# Editing a nanobody against a CheY-like chemotaxis protein

The target is a CheY-like chemotaxis protein from Povalibacter.

Target sequence: MKVLIIDDHAPTRALISTWIRSLATEVREISNGRDGLSVCATFKPDIVTLDLRMRLMDGFDTLQALRAQYPDLHVVIVTQADFPDLRRKAAELGAAFFIPKDELRMLRWYLERELQRRSASVG

Starting nanobody, numbered sequentially along the chain: QVQLQESGGGLVQAGGSLRLSCAVSGITFSDYNMYWYRQAPGKQRELVAIIFTDGDTGYADSAKGRFTISRDNTKNTVYLQMDNLKPEDTAVYYCNARTVRDNYWGQGTQVTVSS

Predicted starting complex, target first:
């Protein structure tokens, strides 16, 4: 399972990677949405973790673009911005899951489930 | 109007068992992942267990092997069976329901484990 981490904060990207590395065959970190979108064509991740608050490109713009270009890609929101209006918009744009940055054990549980589901499907 | 109502808390001796329940109304219960959290006095709230919409589960290290989360979608209820309780399990236990869109909390039930 290949995972792309999109977050403009390097310590957070490292922490996310620490929680999930043992479940992934490859992890790639990108600091902005534009480069993350570009790398998806060649890296072909199975899951993207996406921060909603980024300086260069709005996280919602990135989510919308990912869903439009890669409709089968699971985009998991991992953000400290956990507010009702942001959750509603993420849901409308097709996010697969929403995880506060202080609950990264939940990200690990999500990925364990996805790994099992994908293994069963591939057979 | 969404309501999450915890019950089943109380005082129990170390080594004992309790079963917490959380009755949920005002949502389509089967669409929500369900969680138990706990908060001891002076400490941050911590995640204890999750049960996904498909019934798969996850546990914090402190709960693994002793606690069991389950759900009954016909009763709109999530449960936490707590066995071999220890004084460090003393906390207010909170029920939580989430989707990408929603994040609802119960008011909590006190669990006190005496040595």
């Amino acid at each position: 399972m290949k995972v792309l981490i999109i977050d403009d904060h390097a310590p957070t990207r490292a922490l996310i990677s620490t929680w999930i590395r043992s479940l992934a065959t490859e992890v790639r970190e990108i600091s902005n949405g534009r480069d993350g979108l570009s790398v998806c064509a060649t890296f072909k991740p199975d899951i993207v973790t996406l921060d909603l608050r980024m300086r260069l490109m709005d996280g919602f713009d990135t989510l919308q673009a990912l869903r439009a270009q890669y409709p089968d890609l699971h985009v998991v929101i991992v953000t400290q911005a956990d507010f009702p209006d942001l959750r509603r918009k993420a849901a409308e744009l097709g996010a697969a899951f929403f995880i506060p940055k202080d609950e990264l054990r939940m990200l690990r549980w999500y990925l364990e489930r996805e790994l099992q589901r994908r293994s069963a499907s591939v057979g | 109007q969404v309501q999450l109502q915890e019950s089943g808390g109380g005082l129990v001796q170390a080594g004992g068992s309790l079963r917490l329940s959380c009755a949920v109304s005002g949502i389509t219960f089967s669409d929500y992942n369900m969680y138990w959290y706990r908060q001891a006095p002076g400490k941050q709230r911590e995640l204890v267990a999750i049960i996904f919409t498909d019934g798969d589960t996850g546990y914090a290290d402190s709960a693994k092997g002793r606690f069991t989360i389950s759900r009954d979608n016909t009763k709109n209820t999530v449960y936490l069976q707590m066995d071999n309780l220890k004084p460090e399990d003393t906390a207010v236990y909170y029920c939580n329901a989430r989707t990408v869109r929603d994040n609802y909390w119960g008011q909590g039930t006190q669990v006190t484990v005496s040595s």

All structures and binding outcomes here are computational predictions, and none comes from an assay.

1. The first mutant is I50F+G58F+R98K. Nanobody I50 rests on target W109, G58 grazes that ring, and R98 forms a salt bridge with target E103 near the like-charged target R87. Predicted affinity is far lower, and the starting design remains the running best. No reliable pose emerges. Two new rings may crowd W109, but their effect cannot be separated from that of the lysine.

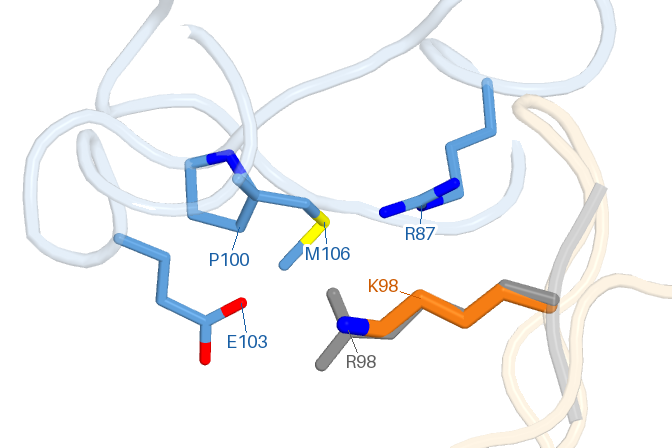
R98K, laid onto the earlier pose near target R87 and E103, with the old side chain gray, the new one orange and target residues blue. The close-ups each come from a single predicted structure, whose polar contacts are dashed; a bond that most other predictions lack is treated as absent in the text.

2. D54P replaces a CDR2 aspartate that makes salt bridges with target R113 and R117. Predicted binding is greatly reduced, and the mutant cannot be placed with confidence. Beyond removing the charge, proline restricts the backbone and lacks an amide hydrogen, so it may distort the loop.

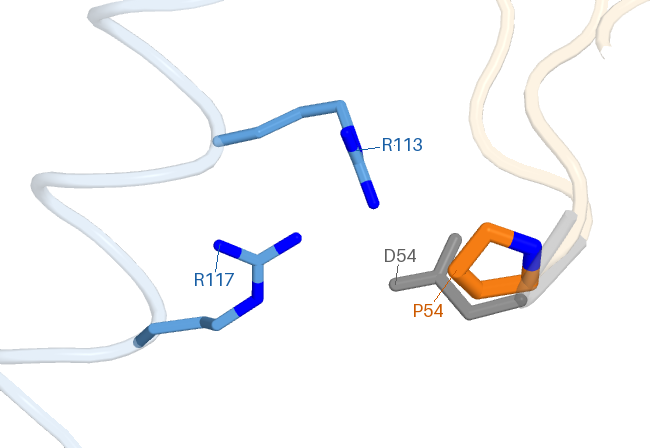
D54P beside target R113 and R117.

3. V100M alters a CDR3 valine that nestles among target A90, A91, A95, F97 and F98 and has a backbone hydrogen bond to target R87. Predicted affinity is much lower, with no dependable pose. The hydrophobic patch probably fits a compact side chain better than a long one.

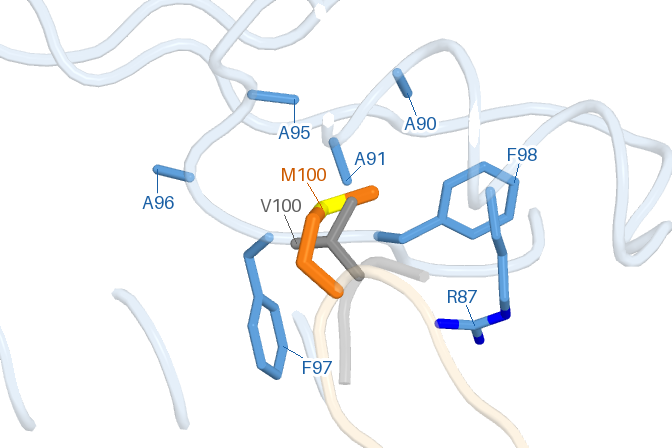
V100M among target R87, A90, A91, A95, F97 and F98.

4. N33R+F52I+D56N spans CDR1 and CDR2. Nanobody N33 brushes target F97, F52 lies against target F97 and R113, and D56 pairs with that arginine. Predicted binding is sharply reduced, and the new contacts are uncertain. Losing the ring or adding positive charge near an arginine-rich surface could each contribute.

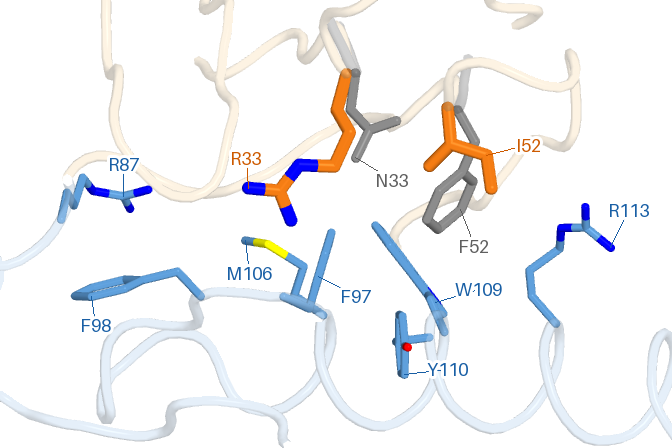
F52I and N33R, overlaid on the earlier pose near target F97, W109 and R113.

5. F52T changes only the phenylalanine that meets target F97 and R113. Predicted affinity is far lower, and no clear binding mode appears. A small, polar threonine probably cannot cover the surface that the aromatic ring does.

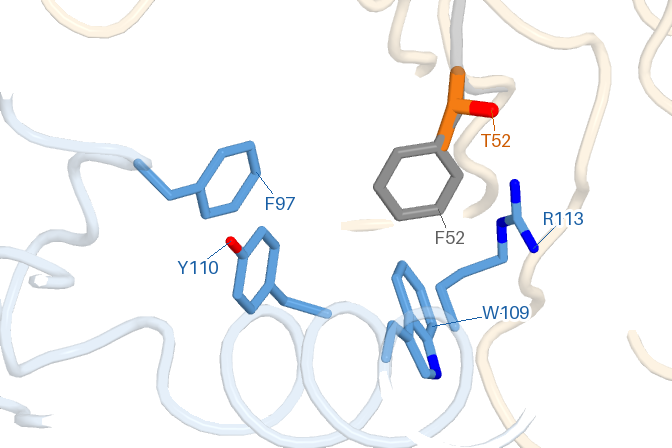
F52T, superimposed on the earlier pose with target F97, W109, Y110 and R113.

6. R98M+R101T+N103S edits CDR3, where R98 pairs with target E103, R101 leans on target R88 and N103 touches target R87. Predicted binding is strongly reduced, leaving no trustworthy pose. Loss of the salt bridge is a plausible cause, though no edit is tested alone.

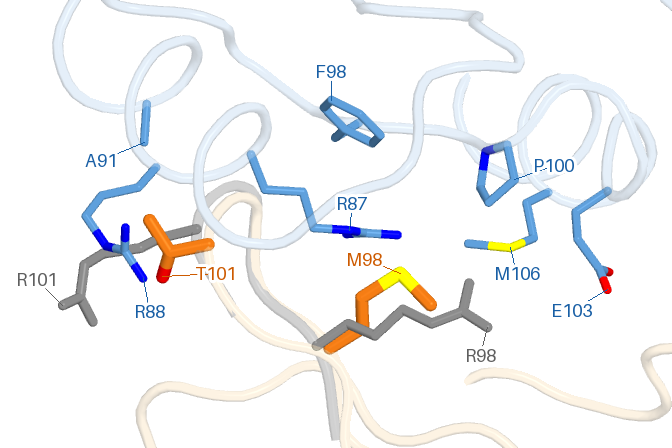
R98M and R101T near target R87, R88, A91 and E103.

7. In N33D+R98Y+T99S, the original N33 skims target F97, R98 bridges to target E103, and T99 makes a backbone hydrogen bond with target R87. Predicted affinity is lower. The pose is unresolved, but tyrosine cannot supply the charge that complements E103, which may account for part of the decline.

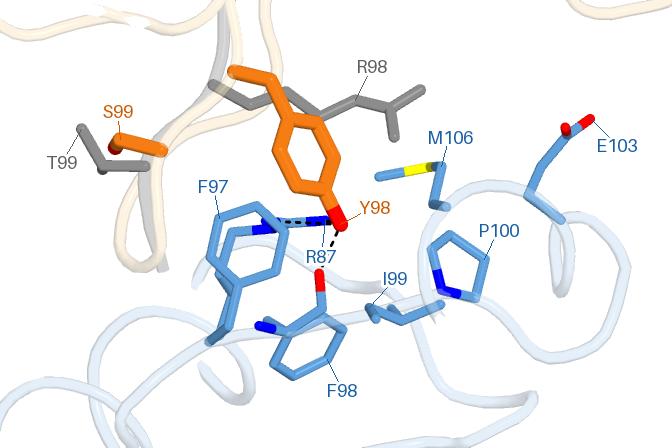
R98Y and T99S with target R87, F97 and E103.

8. I50V trims one carbon from the CDR2 side chain resting on target W109. Predicted binding is greatly reduced, with no reliable placement. Such a large response to a conservative edit suggests that close packing against the tryptophan matters.

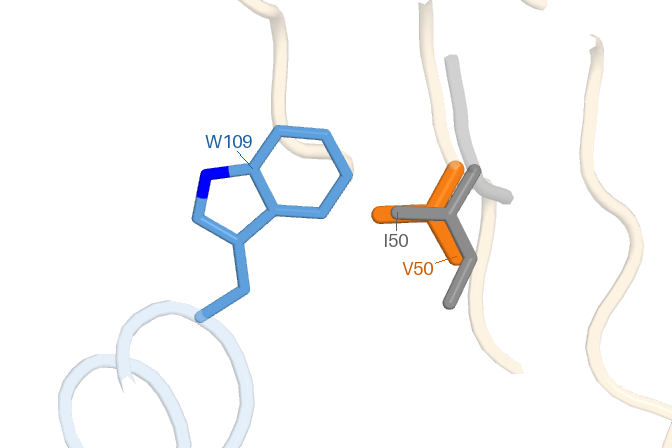
I50V next to target W109.

9. T99E replaces the CDR3 threonine that has a backbone hydrogen bond to target R87. Predicted affinity is much lower, and the pose is uncertain. The contacts do not explain this, since a backbone bond needs no particular side chain, though the loop may change shape.

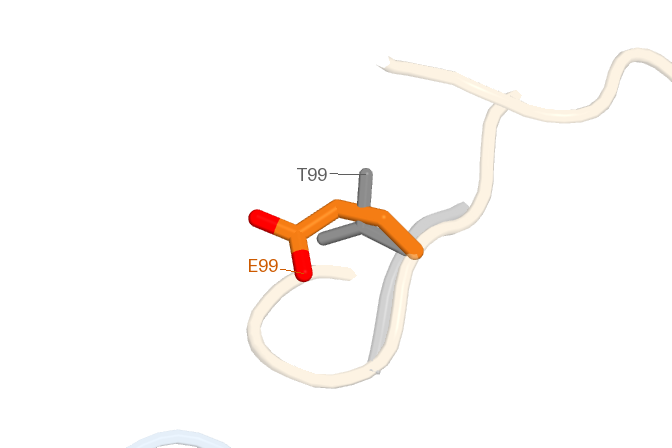
T99E, with no target residue near enough to be drawn.

10. D56H exchanges the CDR2 aspartate that lies against target R113 and forms a salt bridge with it. Predicted affinity is far higher, and this mutant becomes the running best. H56 still meets R113 and also packs against target Q116, forming a hydrogen bond with it, while nanobody F52 gains contact with target Y110. A ring that offers both surface and hydrogen bonding appears to be worth more here than the charge pair.

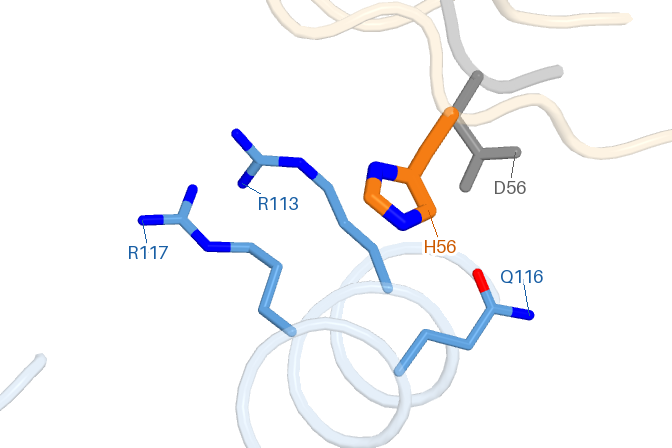
D56H beside target R113, Q116 and R117.

11. V100L+R101L+N103Y is made on the D56H design. There, nanobody V100 fills the patch around target A91 and F97, R101 contacts target R88 and A91, and N103 lightly touches target D82 and R87. Predicted binding is greatly reduced. L100 keeps the backbone bond but loses target A90 and A95, L101 retains both neighbours, and Y103 settles on R87. The salt bridge from nanobody D61 to target R105 also disappears. A poorer fit at position 100 would agree with V100M, although the other edits may share responsibility.

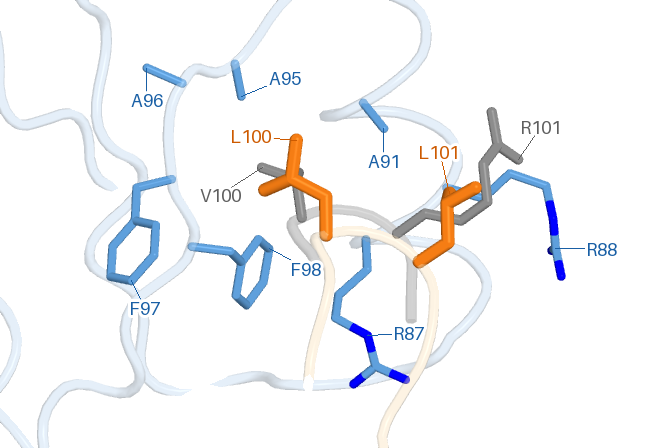
V100L and R101L among target R88, A91, A95, F97 and F98.

12. F52A removes a ring that now contacts target F97, W109, Y110 and R113. Predicted affinity is far lower, with no convincing pose. As with threonine, the likely cause is unfilled space among these large side chains.

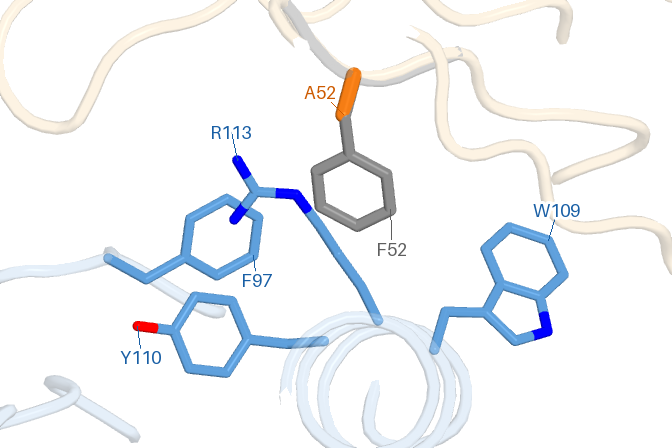
F52A, laid onto the earlier pose with target F97, W109, Y110 and R113.

13. R101L alone replaces the CDR3 arginine lying against target A91 and the like-charged target R88. Predicted binding is reduced. Leucine keeps R88 but loses A91, and the bridge between nanobody D61 and target R105 is again absent. Relief of charge repulsion apparently does not make up for the lost contacts.

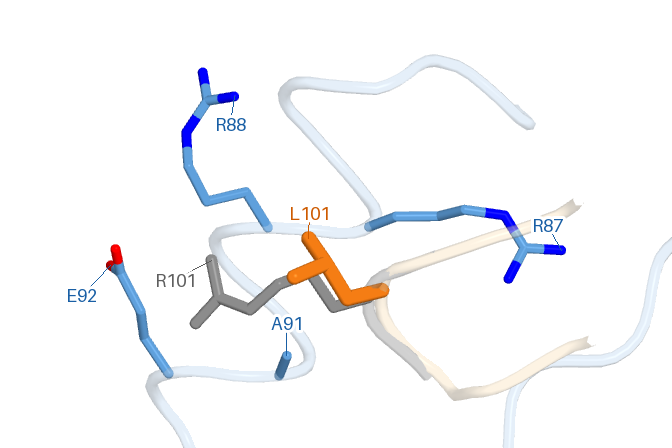
R101L near target R88, A91 and E92.

14. F52L+Y59L+D102R changes the ring seated among target F97, W109, Y110 and R113, along with Y59 and D102, which graze target W109 and R87 respectively. Predicted affinity is much lower, and the new contacts cannot be assigned. The single edits at position 52 make loss of that ring a suspect, and nanobody R102 might also repel R87.

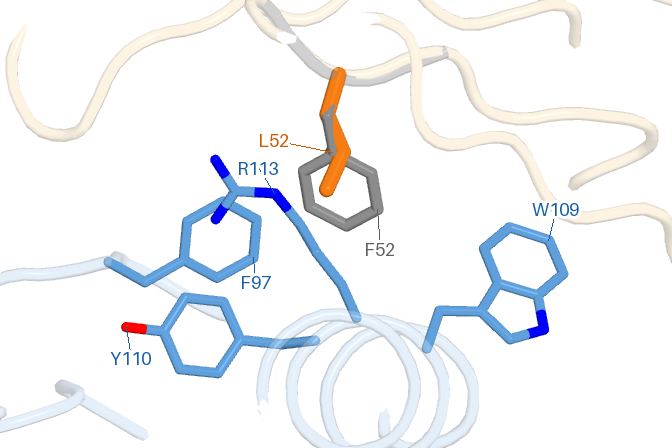
F52L, overlaid on the earlier pose among target F97, W109, Y110 and R113.

15. Y35I+D54S+N103S edits all three CDRs. Nanobody Y35 rests on target M106, D54 pairs with target R113 and R117, and N103 brushes target D82 and R87. Predicted binding is improved, and these edits join D56H in the running best. I35 keeps the M106 contact, S54 and S103 only skim R113 and R87 respectively, and nanobody L47 gains contact with target E103. No single edit can take the credit. The D54 salt bridges are dispensable in this setting, which suggests that D54P suffered from the proline itself.

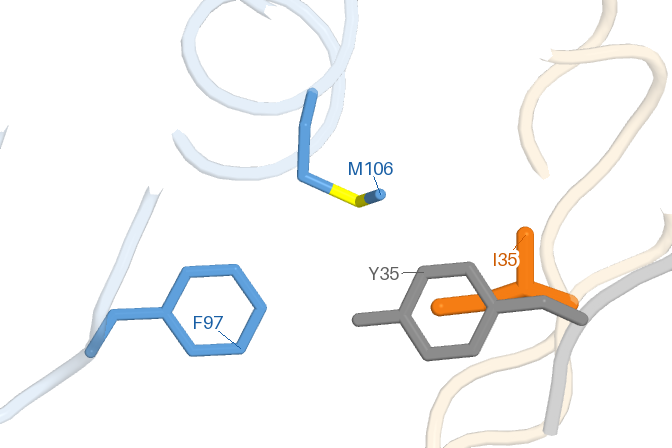
Y35I beside target F97 and M106.

16. I50M+G58H+Y59F centres on target W109. Nanobody I50 packs against it and target M106, G58 grazes it, and Y59 makes a backbone hydrogen bond with it. Predicted affinity is far lower, so the running best stands. No reliable pose results. As in the first mutant, reshaping position 50 while enlarging the glycine may disturb the fit around the tryptophan.

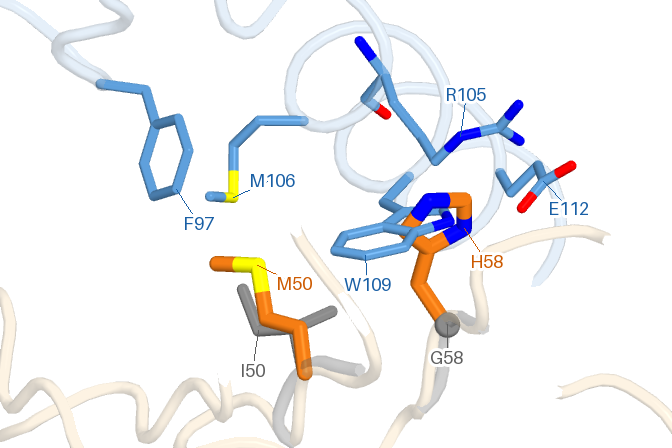
I50M and G58H, superimposed on the earlier pose near target M106, W109 and E112.

The best design overall is Y35I+D54S+D56H+N103S, with a confidently modelled interface and far higher predicted affinity than the start.

Final sequence: QVQLQESGGGLVQAGGSLRLSCAVSGITFSDYNMIWYRQAPGKQRELVAIIFTSGHTGYADSAKGRFTISRDNTKNTVYLQMDNLKPEDTAVYYCNARTVRDSYWGQGTQVTVSS

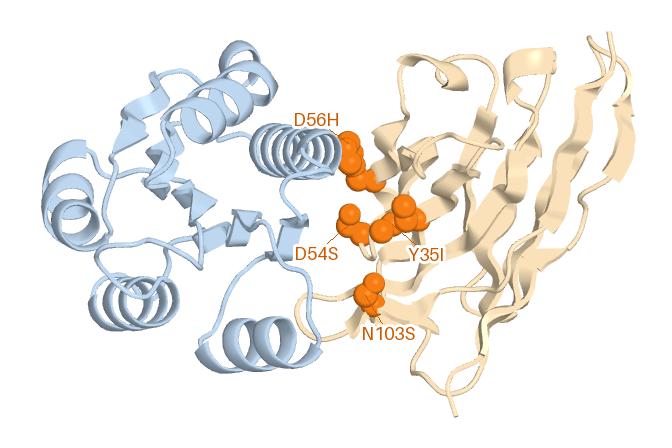
The final complex, with the target pale blue, the nanobody pale orange and the side chains changed by Y35I+D54S+D56H+N103S as orange spheres.

The predictions favor a binder that fits this target's hydrophobic surfaces closely: an aromatic F52 among target F97, W109, Y110 and R113, an isoleucine at 50 against target M106 and W109, and a compact V100 beside target A90, A91, A95 and F97. Nanobody I35 and L47 extend the packing around M106.

Around this core, they favor histidine at 56 reaching target R113 and Q116, threonine at 99 and arginine at 101. Nanobody Y37 and R98 engage target E103, D61 pairs with target R105, and the CDR3 backbone bonds to target R87. Serine is accommodated at binder positions 54 and 103, at least alongside I35. The edits to avoid are those that shrink 50 or 52, lengthen 100, or put proline at 54, glutamate at 99 or leucine at 101. Replacing R98 or enlarging G58 also looks unfavorable, although that evidence comes only from combined edits.